# Binder design notes: DUF2187 domain-containing protein (unclassified Spounavirinae)

Target, DUF2187 domain-containing protein: MYHGNVEVRVSAFVTQEPEGKVELVVGDTYILLDRKGKYQFGRILELYDTHVIMQESDVQGAFTVYYVDIVRVVQRKEQTYERVSAQEG

Starting binder, the first template: RRRRRLRRRLPRRLRRFIRRVLRRLRRRFHIPVDWDDVEIEVEEDEDEGTLEIIVYFRGGVIRLKIPERDIQ

Co-folded model of the target and the binder:
């Protein structure tokens, strides 16, 4: 039985040729190159089964990046575990 | 460091616990998890006194780190 906080990290794997999988972690900041040659910069806010929601700053609108459009991860900034209060009876 | 890999079906209590944790993250994590098709690793870090539970599912990973003193 568990009583306390849990540090949680959730991520999606994106397959990248030729190197295999890339990990996209909620809360981390990324620069992604898409297949149209555009660099997508922002913090990953949400993970979906086909895409992520990213946001450049708190005052900018969030935007969608589909996994199939990601060519590679150009840059990733520091991974962070999230603390979640867990109640278990 | 001691690592023990457990390739078994997810125990029902552990599944329920993980789902409760993920519910607290529902604004950030919207990937459906097939709980009948997951792989679990359990990793003890004696230096930090933590237990790490790693759940591999199709499309991603869930990592839970729990202080061992909080486990009964």

All structures and effects described here come from computer models, and none has been checked by experiment.

## R20F, L25V and I66T

This triple mutant was strongly disfavored by the calculation, and the template stayed as it was. In the template, R20 and L25 sit on the binder's first helix. The R20 side chain hydrogen-bonded to the backbone of target Q87, and L25 packed against target V8, E82 and V84. I66, on the fourth strand, packed on target Y2. The mutant gave no reliable pose, so its new contacts are unknown. All three mutations removed polar reach or greasy bulk, which may be why it failed, but their shares can't be separated.

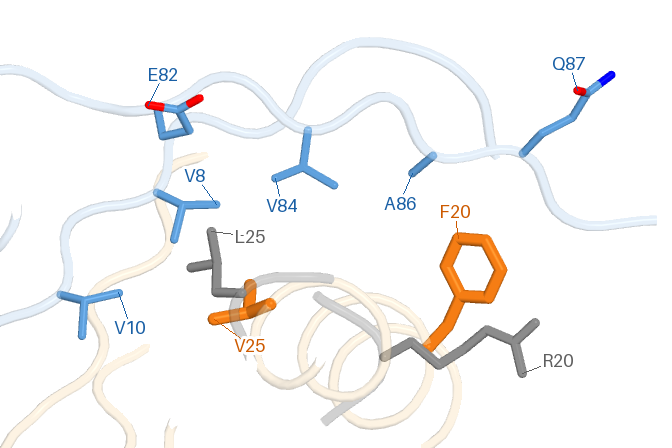
Close-up of R20F and L25V, with the old side chains gray, the new ones orange and target residues V8, V10, E82, V84, A86 and Q87 blue. In every panel, a dashed line is a polar contact in that particular model; only those that persist from model to model count as bonds in the text.

## K65E

K65E, tested alone, was predicted to be very harmful, so K65 was kept. This fourth-strand residue paired backbone to backbone with target E7, while its side chain lay against target Y81. The model could not place the mutant with confidence. A likely reason is charge: the mutation puts an acid beside the acidic E7, where the template had a base.

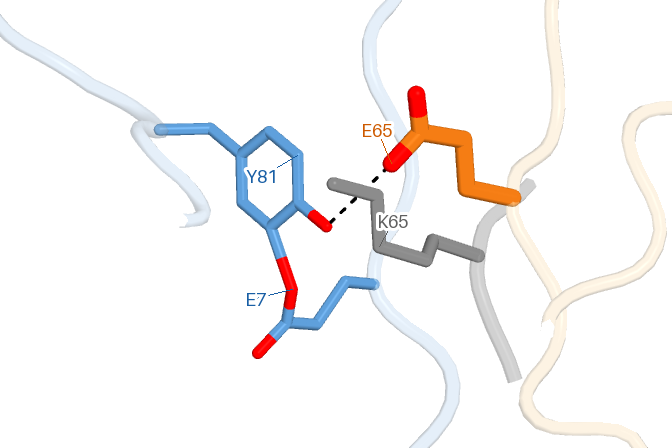
Close-up of K65E beside target residues E7 and Y81.

## F17M, R27M and F29L

The calculation disfavored this mutant, and none of its mutations was kept. All three positions are on the first helix. F17 packed on target Y2, V6, A86 and E88, and F29 on target V10 and L47, while R27 only grazed target E46. No dependable pose came back. Two aromatic rings were lost together, which plausibly weakened the packing, though the test doesn't show which loss mattered.

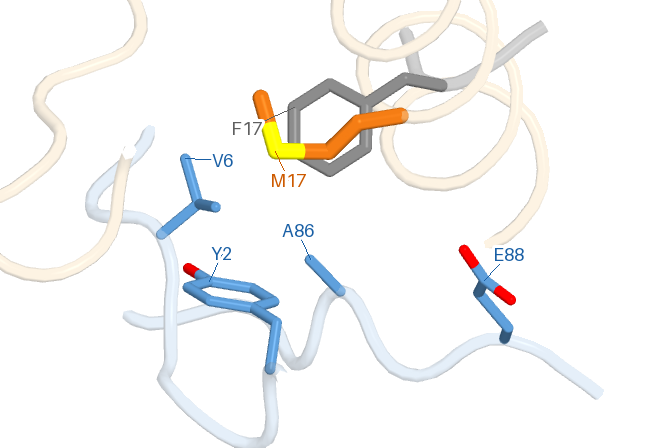
Close-up of F17M near target residues Y2, V6, A86 and E88.

## R63E and I71V

Together these mutations were predicted to be harmful, and the template was unchanged. R63, on the fourth strand, shared a backbone pairing with target R9 and packed on it, despite the like charges. I71, in the C-terminal loop, made only slight contact with target M1 and Y2. An acid facing R9 looks sensible on charge, so the result is not explained by the known contacts, and the mutant's pose was too uncertain to help.

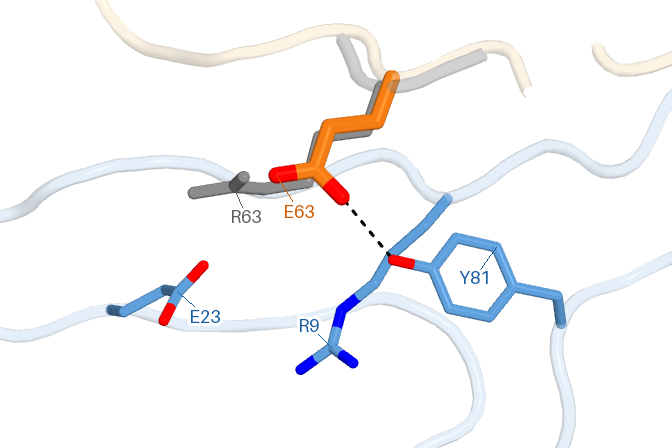
Close-up of R63E with target residues R9, E23 and Y81.

## F17L, R28L and F29K

The calculation came out strongly against this helix mutant, which was dropped. F17 and F29 were packing residues, as described above. R28 packed on target V26, formed a salt bridge with target E82 and paired through its backbone with target L47. The mutant had no trustworthy pose. R28L removes the charge that answered E82, and F29K puts a charge where a ring had met greasy residues; either could have hurt.

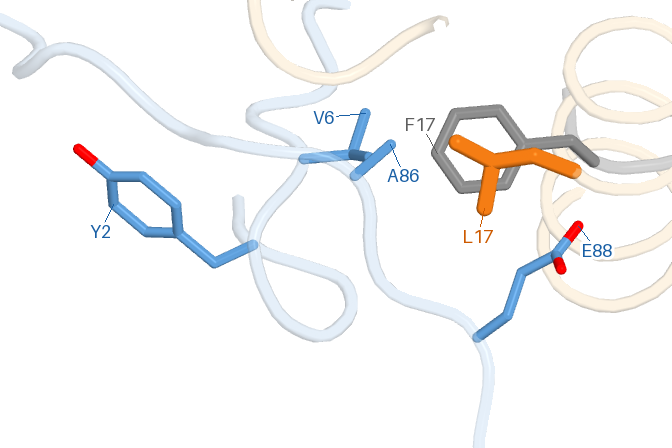
Close-up of F17L near target residues Y2, V6, A86 and E88.

## L25K, E52S and I62M

Combined, these were predicted to be very harmful, and the template stood. L25 packed on target V8, E82 and V84 from the helix. E52, on the third strand, hydrogen-bonded to target Y81, and I62, on the fourth, packed on target V10. The mutant's pose was not reliable. Placing a charged lysine against two valines is a plausible cause, but the other two mutations may have contributed.

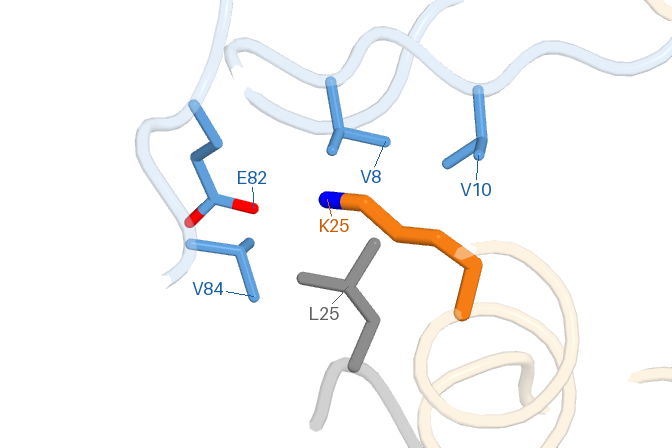
Close-up of L25K, laid onto the earlier design's pose, with target residues V8, V10, E82 and V84.

## V21Y

This single mutation was strongly disfavored by the calculation, so V21 remained. V21 lies on the first helix and packed on target V8 and V84. With tyrosine there, the model lost confidence in how the two proteins meet. Tyrosine is much larger than valine, and the likely trouble is that the space between helix and target could not take it.

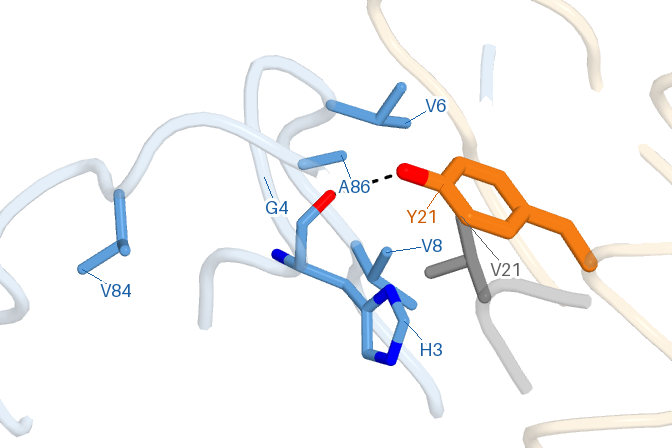
Close-up of V21Y with target residues H3, G4, V6, V8, V84 and A86.

## F17L, L22M and R63L

This mutant was predicted to be harmful, and the template carried on unchanged. F17 and R63 had the contacts already described, with target Y2, V6, A86 and E88 and with target R9. L22, on the helix, touched target V10 only lightly. No firm pose emerged. The loss of the F17 ring is one possible cause, since leucine fills less space, but R63L changed in the same step.

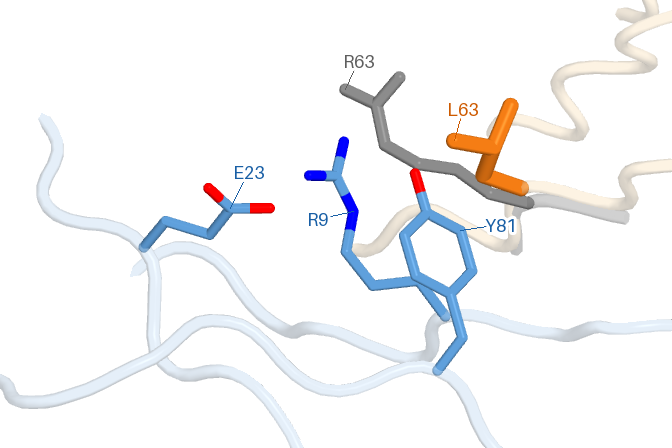
Close-up of R63L with target residues R9, E23 and Y81.

## R63Q

Alone, R63Q was disfavored by the calculation, and R63 stayed. Glutamine is neutral, so it should ease the like-charge clash with target R9, yet the mutant fared worse and its pose was unclear. Relieving that clash was evidently not enough by itself, and the contacts don't say why.

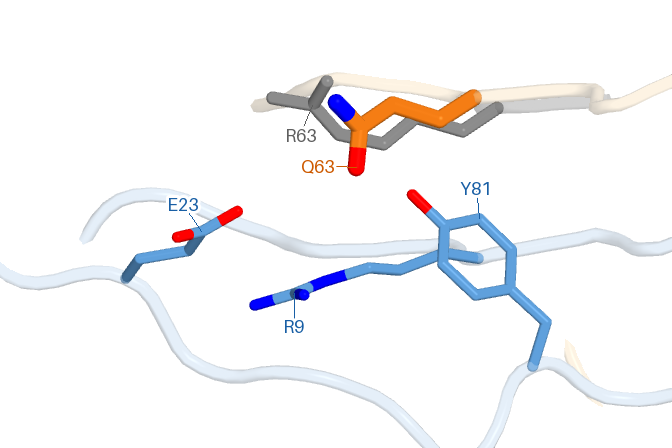
Close-up of R63Q with target residues R9, E23 and Y81.

## V61E and R63K

The pair was predicted to be very harmful and was not kept. V61, on the fourth strand, paired through its backbone with target S11 and packed on target F13. R63K kept the positive charge near target R9. The model offered no confident pose. V61E brings an acid into the neighborhood of target E23, and that repulsion may explain much of the loss.

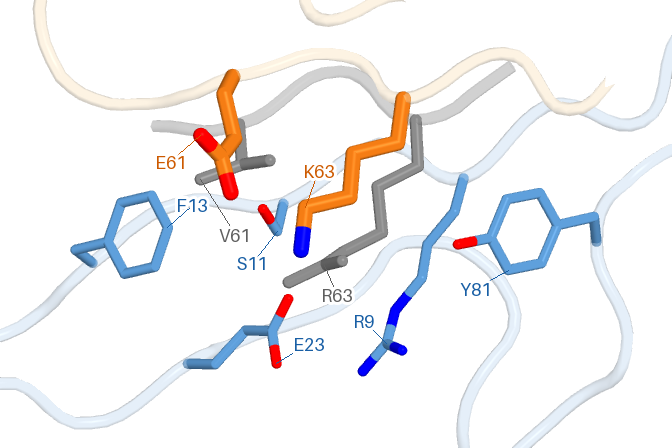
Close-up of V61E and R63K with target residues R9, S11, F13, E23 and Y81.

## F57Y and V61K

This mutant was favored by the calculation and became the new template. F57, on the third strand, had only brushed target S11; the Y57 side chain hydrogen-bonded to that residue's backbone. K61 kept the backbone pairing with S11 and the packing on target F13, and added a salt bridge with target E23. The opposite charges probably helped, as did the new tyrosine contact, though the two were not tested apart. R63 stopped packing on target R9, and L64 on target V8.

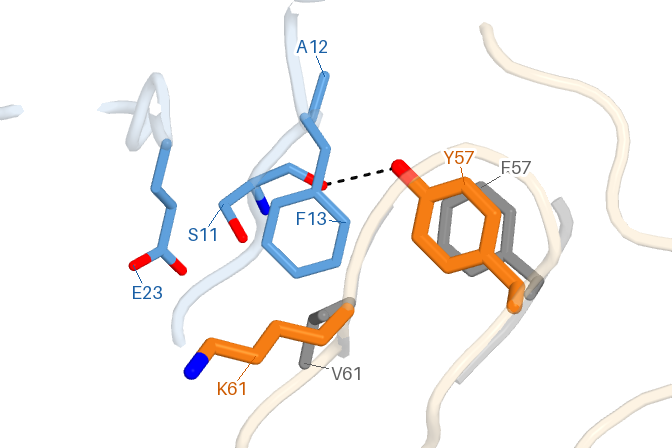
Close-up of F57Y and V61K with target residues S11, A12, F13 and E23.

## I31E and P32Y

In the new template, these loop mutations were strongly disfavored by the calculation and were discarded. I31, just after the helix, had packed on target L47, Y48 and D49 in the starting design, while P32 had no steady contact. The mutant's pose was not dependable. I31E swaps a greasy side chain for an acid close to the acidic D49, a likely source of harm, although P32Y can't be ruled out.

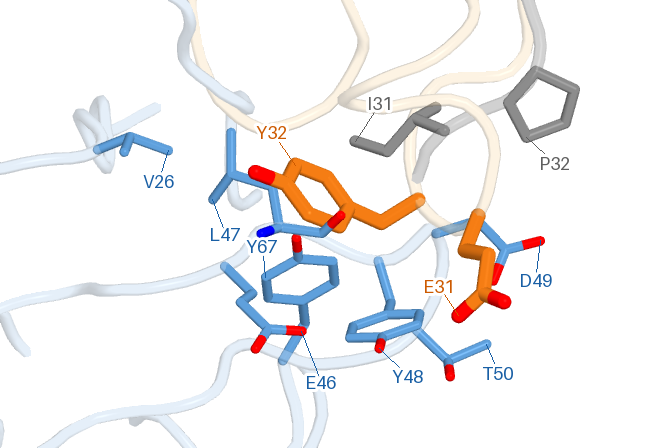
Close-up of I31E and P32Y, laid onto the earlier design's pose, with target residues V26, E46, L47, Y48, D49, T50 and Y67.

## P67R

P67R, a single mutation, was predicted to be helpful and joined the template. P67, at the end of the fourth strand, made faint contact with target Y2 and N5. R67 kept only a faint touch on Y2. The direct contacts therefore don't account for the gain.

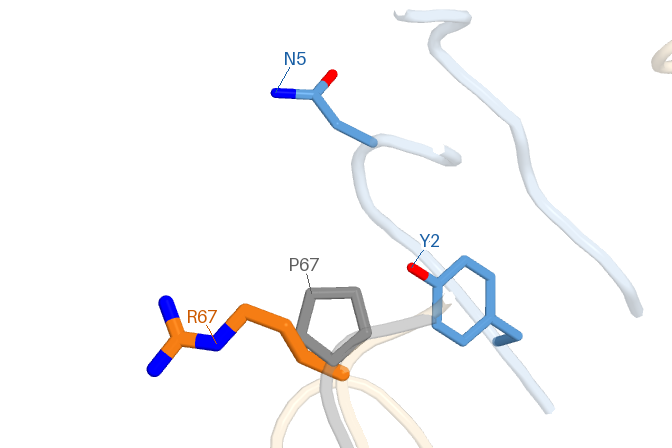
Close-up of P67R with target residues Y2 and N5.

## V21E, R63E and K65R

The calculation favored this triple mutant, and all three mutations were carried forward. E21 gave up packing on target V8 and V84 for a hydrogen bond to target H3. E63 kept its backbone pairing with target R9 and gained a salt bridge with it, at the cost of sitting near the acidic E23. R65 kept the backbone pairing with target E7.

The binder also shifted: L25 now packed on target V10 and F29 on target M1, while F17 lost target Y2. The E63 salt bridge is a reasonable explanation, but R63E had failed in an earlier background alongside I71V, so its benefit may depend on its surroundings.

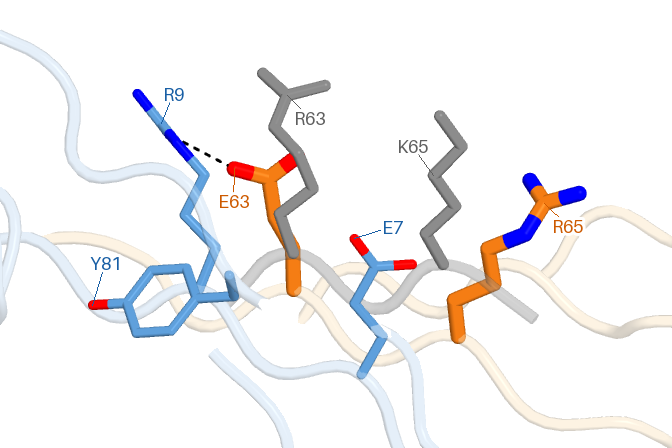
Close-up of R63E and K65R with target residues E7, R9 and Y81.

## L6Y, F29Y and L64M

This mutant was predicted to be harmless, about level with the template, and was not adopted. L6 had no steady contact before or after. Y29 kept the packing on target M1 and V26 and the backbone pairing with target L47, and gained contacts with target H3, including a hydrogen bond. M64 packed on target V6 but lost V8. The gain at one position may have offset the loss at the other.

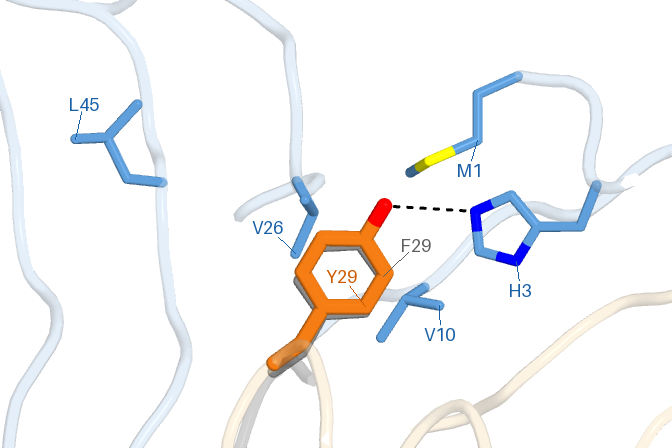
Close-up of F29Y with target residues M1, H3, V10, V26 and L45.

## F29Y, D34H and I62V

This mutant was favored by the calculation, and its mutations entered the template. Y29 kept the contacts of F29 with target M1, V26 and L47. H34, in the loop after the helix, touched nothing steadily, as D34 had not. V62 still packed on target V10. Elsewhere I31 gained packing on target L47, while E21 lost its hydrogen bond to target H3. These modest changes don't clearly explain the improvement.

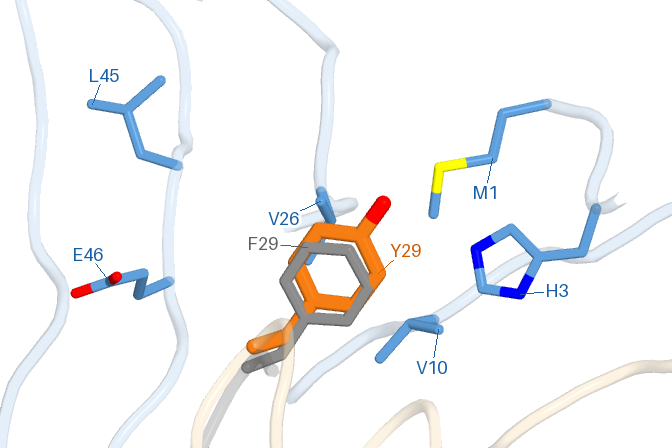
Close-up of F29Y with target residues M1, H3, V10, V26, L45 and E46.

## H30R and E63L

The two mutations together were predicted to be very harmful, and the template was kept. H30, in the loop, had packed on target E46 and Y48 and hydrogen-bonded to Y48; R30 only packed on Y48. L63 kept the backbone pairing with target R9 but lost the salt bridge and the packing. I31 also lost its backbone pairing with target L47. Losing the acid opposite R9 probably cost something, though H30R may share the blame.

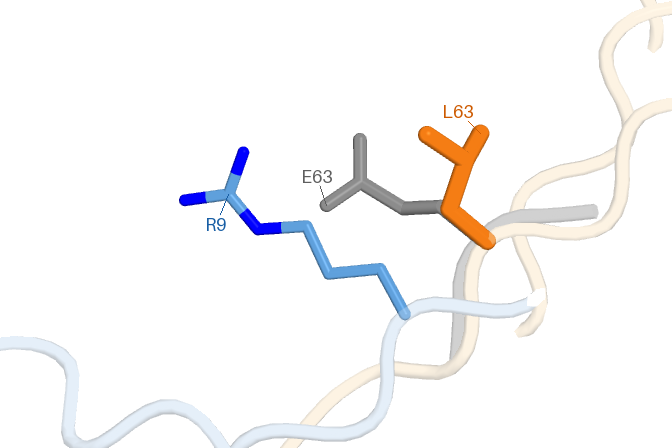
Close-up of E63L with target residue R9.

## The best design

The last template was the best design, strongly favored over the start by the calculation. It carries V21E, F29Y, D34H, F57Y, V61K, I62V, R63E, K65R and P67R.

Final binder: RRRRRLRRRLPRRLRRFIRRELRRLRRRYHIPVHWDDVEIEVEEDEDEGTLEIIVYYRGGKVELRIRERDIQ

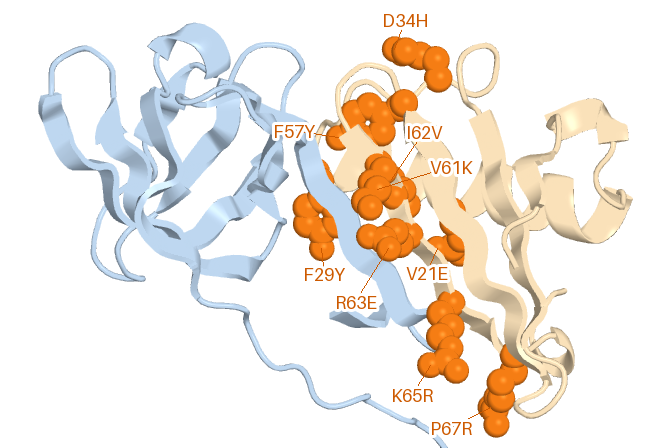
The whole final complex, with the target pale blue, the binder pale orange and the side chains that differ from the start as orange spheres.

## What this target wants from a binder

The predictions favor a fourth strand that pairs with the target's edge from E7 to F13 and carries charges matched to its neighbors. Position 61 suits a lysine, which meets target E23; glutamate there did badly, though alongside R63K. Position 65 needs a base near target E7, and glutamate alone was very harmful. Position 63 is subtler. Glutamate can pair with target R9, but it was favored only once K61 was present and other mutations came with it.

Greasy contacts matter too. Positions 62 and 64 pack on target valines, where valine and leucine serve well. On the helix, leucine at 25 and an aromatic at 29 are the safer choices, and phenylalanine at 17 is worth keeping; every mutant that replaced them with something smaller or charged lost ground, always in company. Position 21 tolerated glutamate but not the bulk of tyrosine.

In the loop, the predictions favor keeping I31 and H30 against the target's L47 and Y48 region. Tyrosine at 57 appears useful for reaching the backbone of target S11. The gain from R67 is predicted but unexplained, so it is a weaker guide for new designs.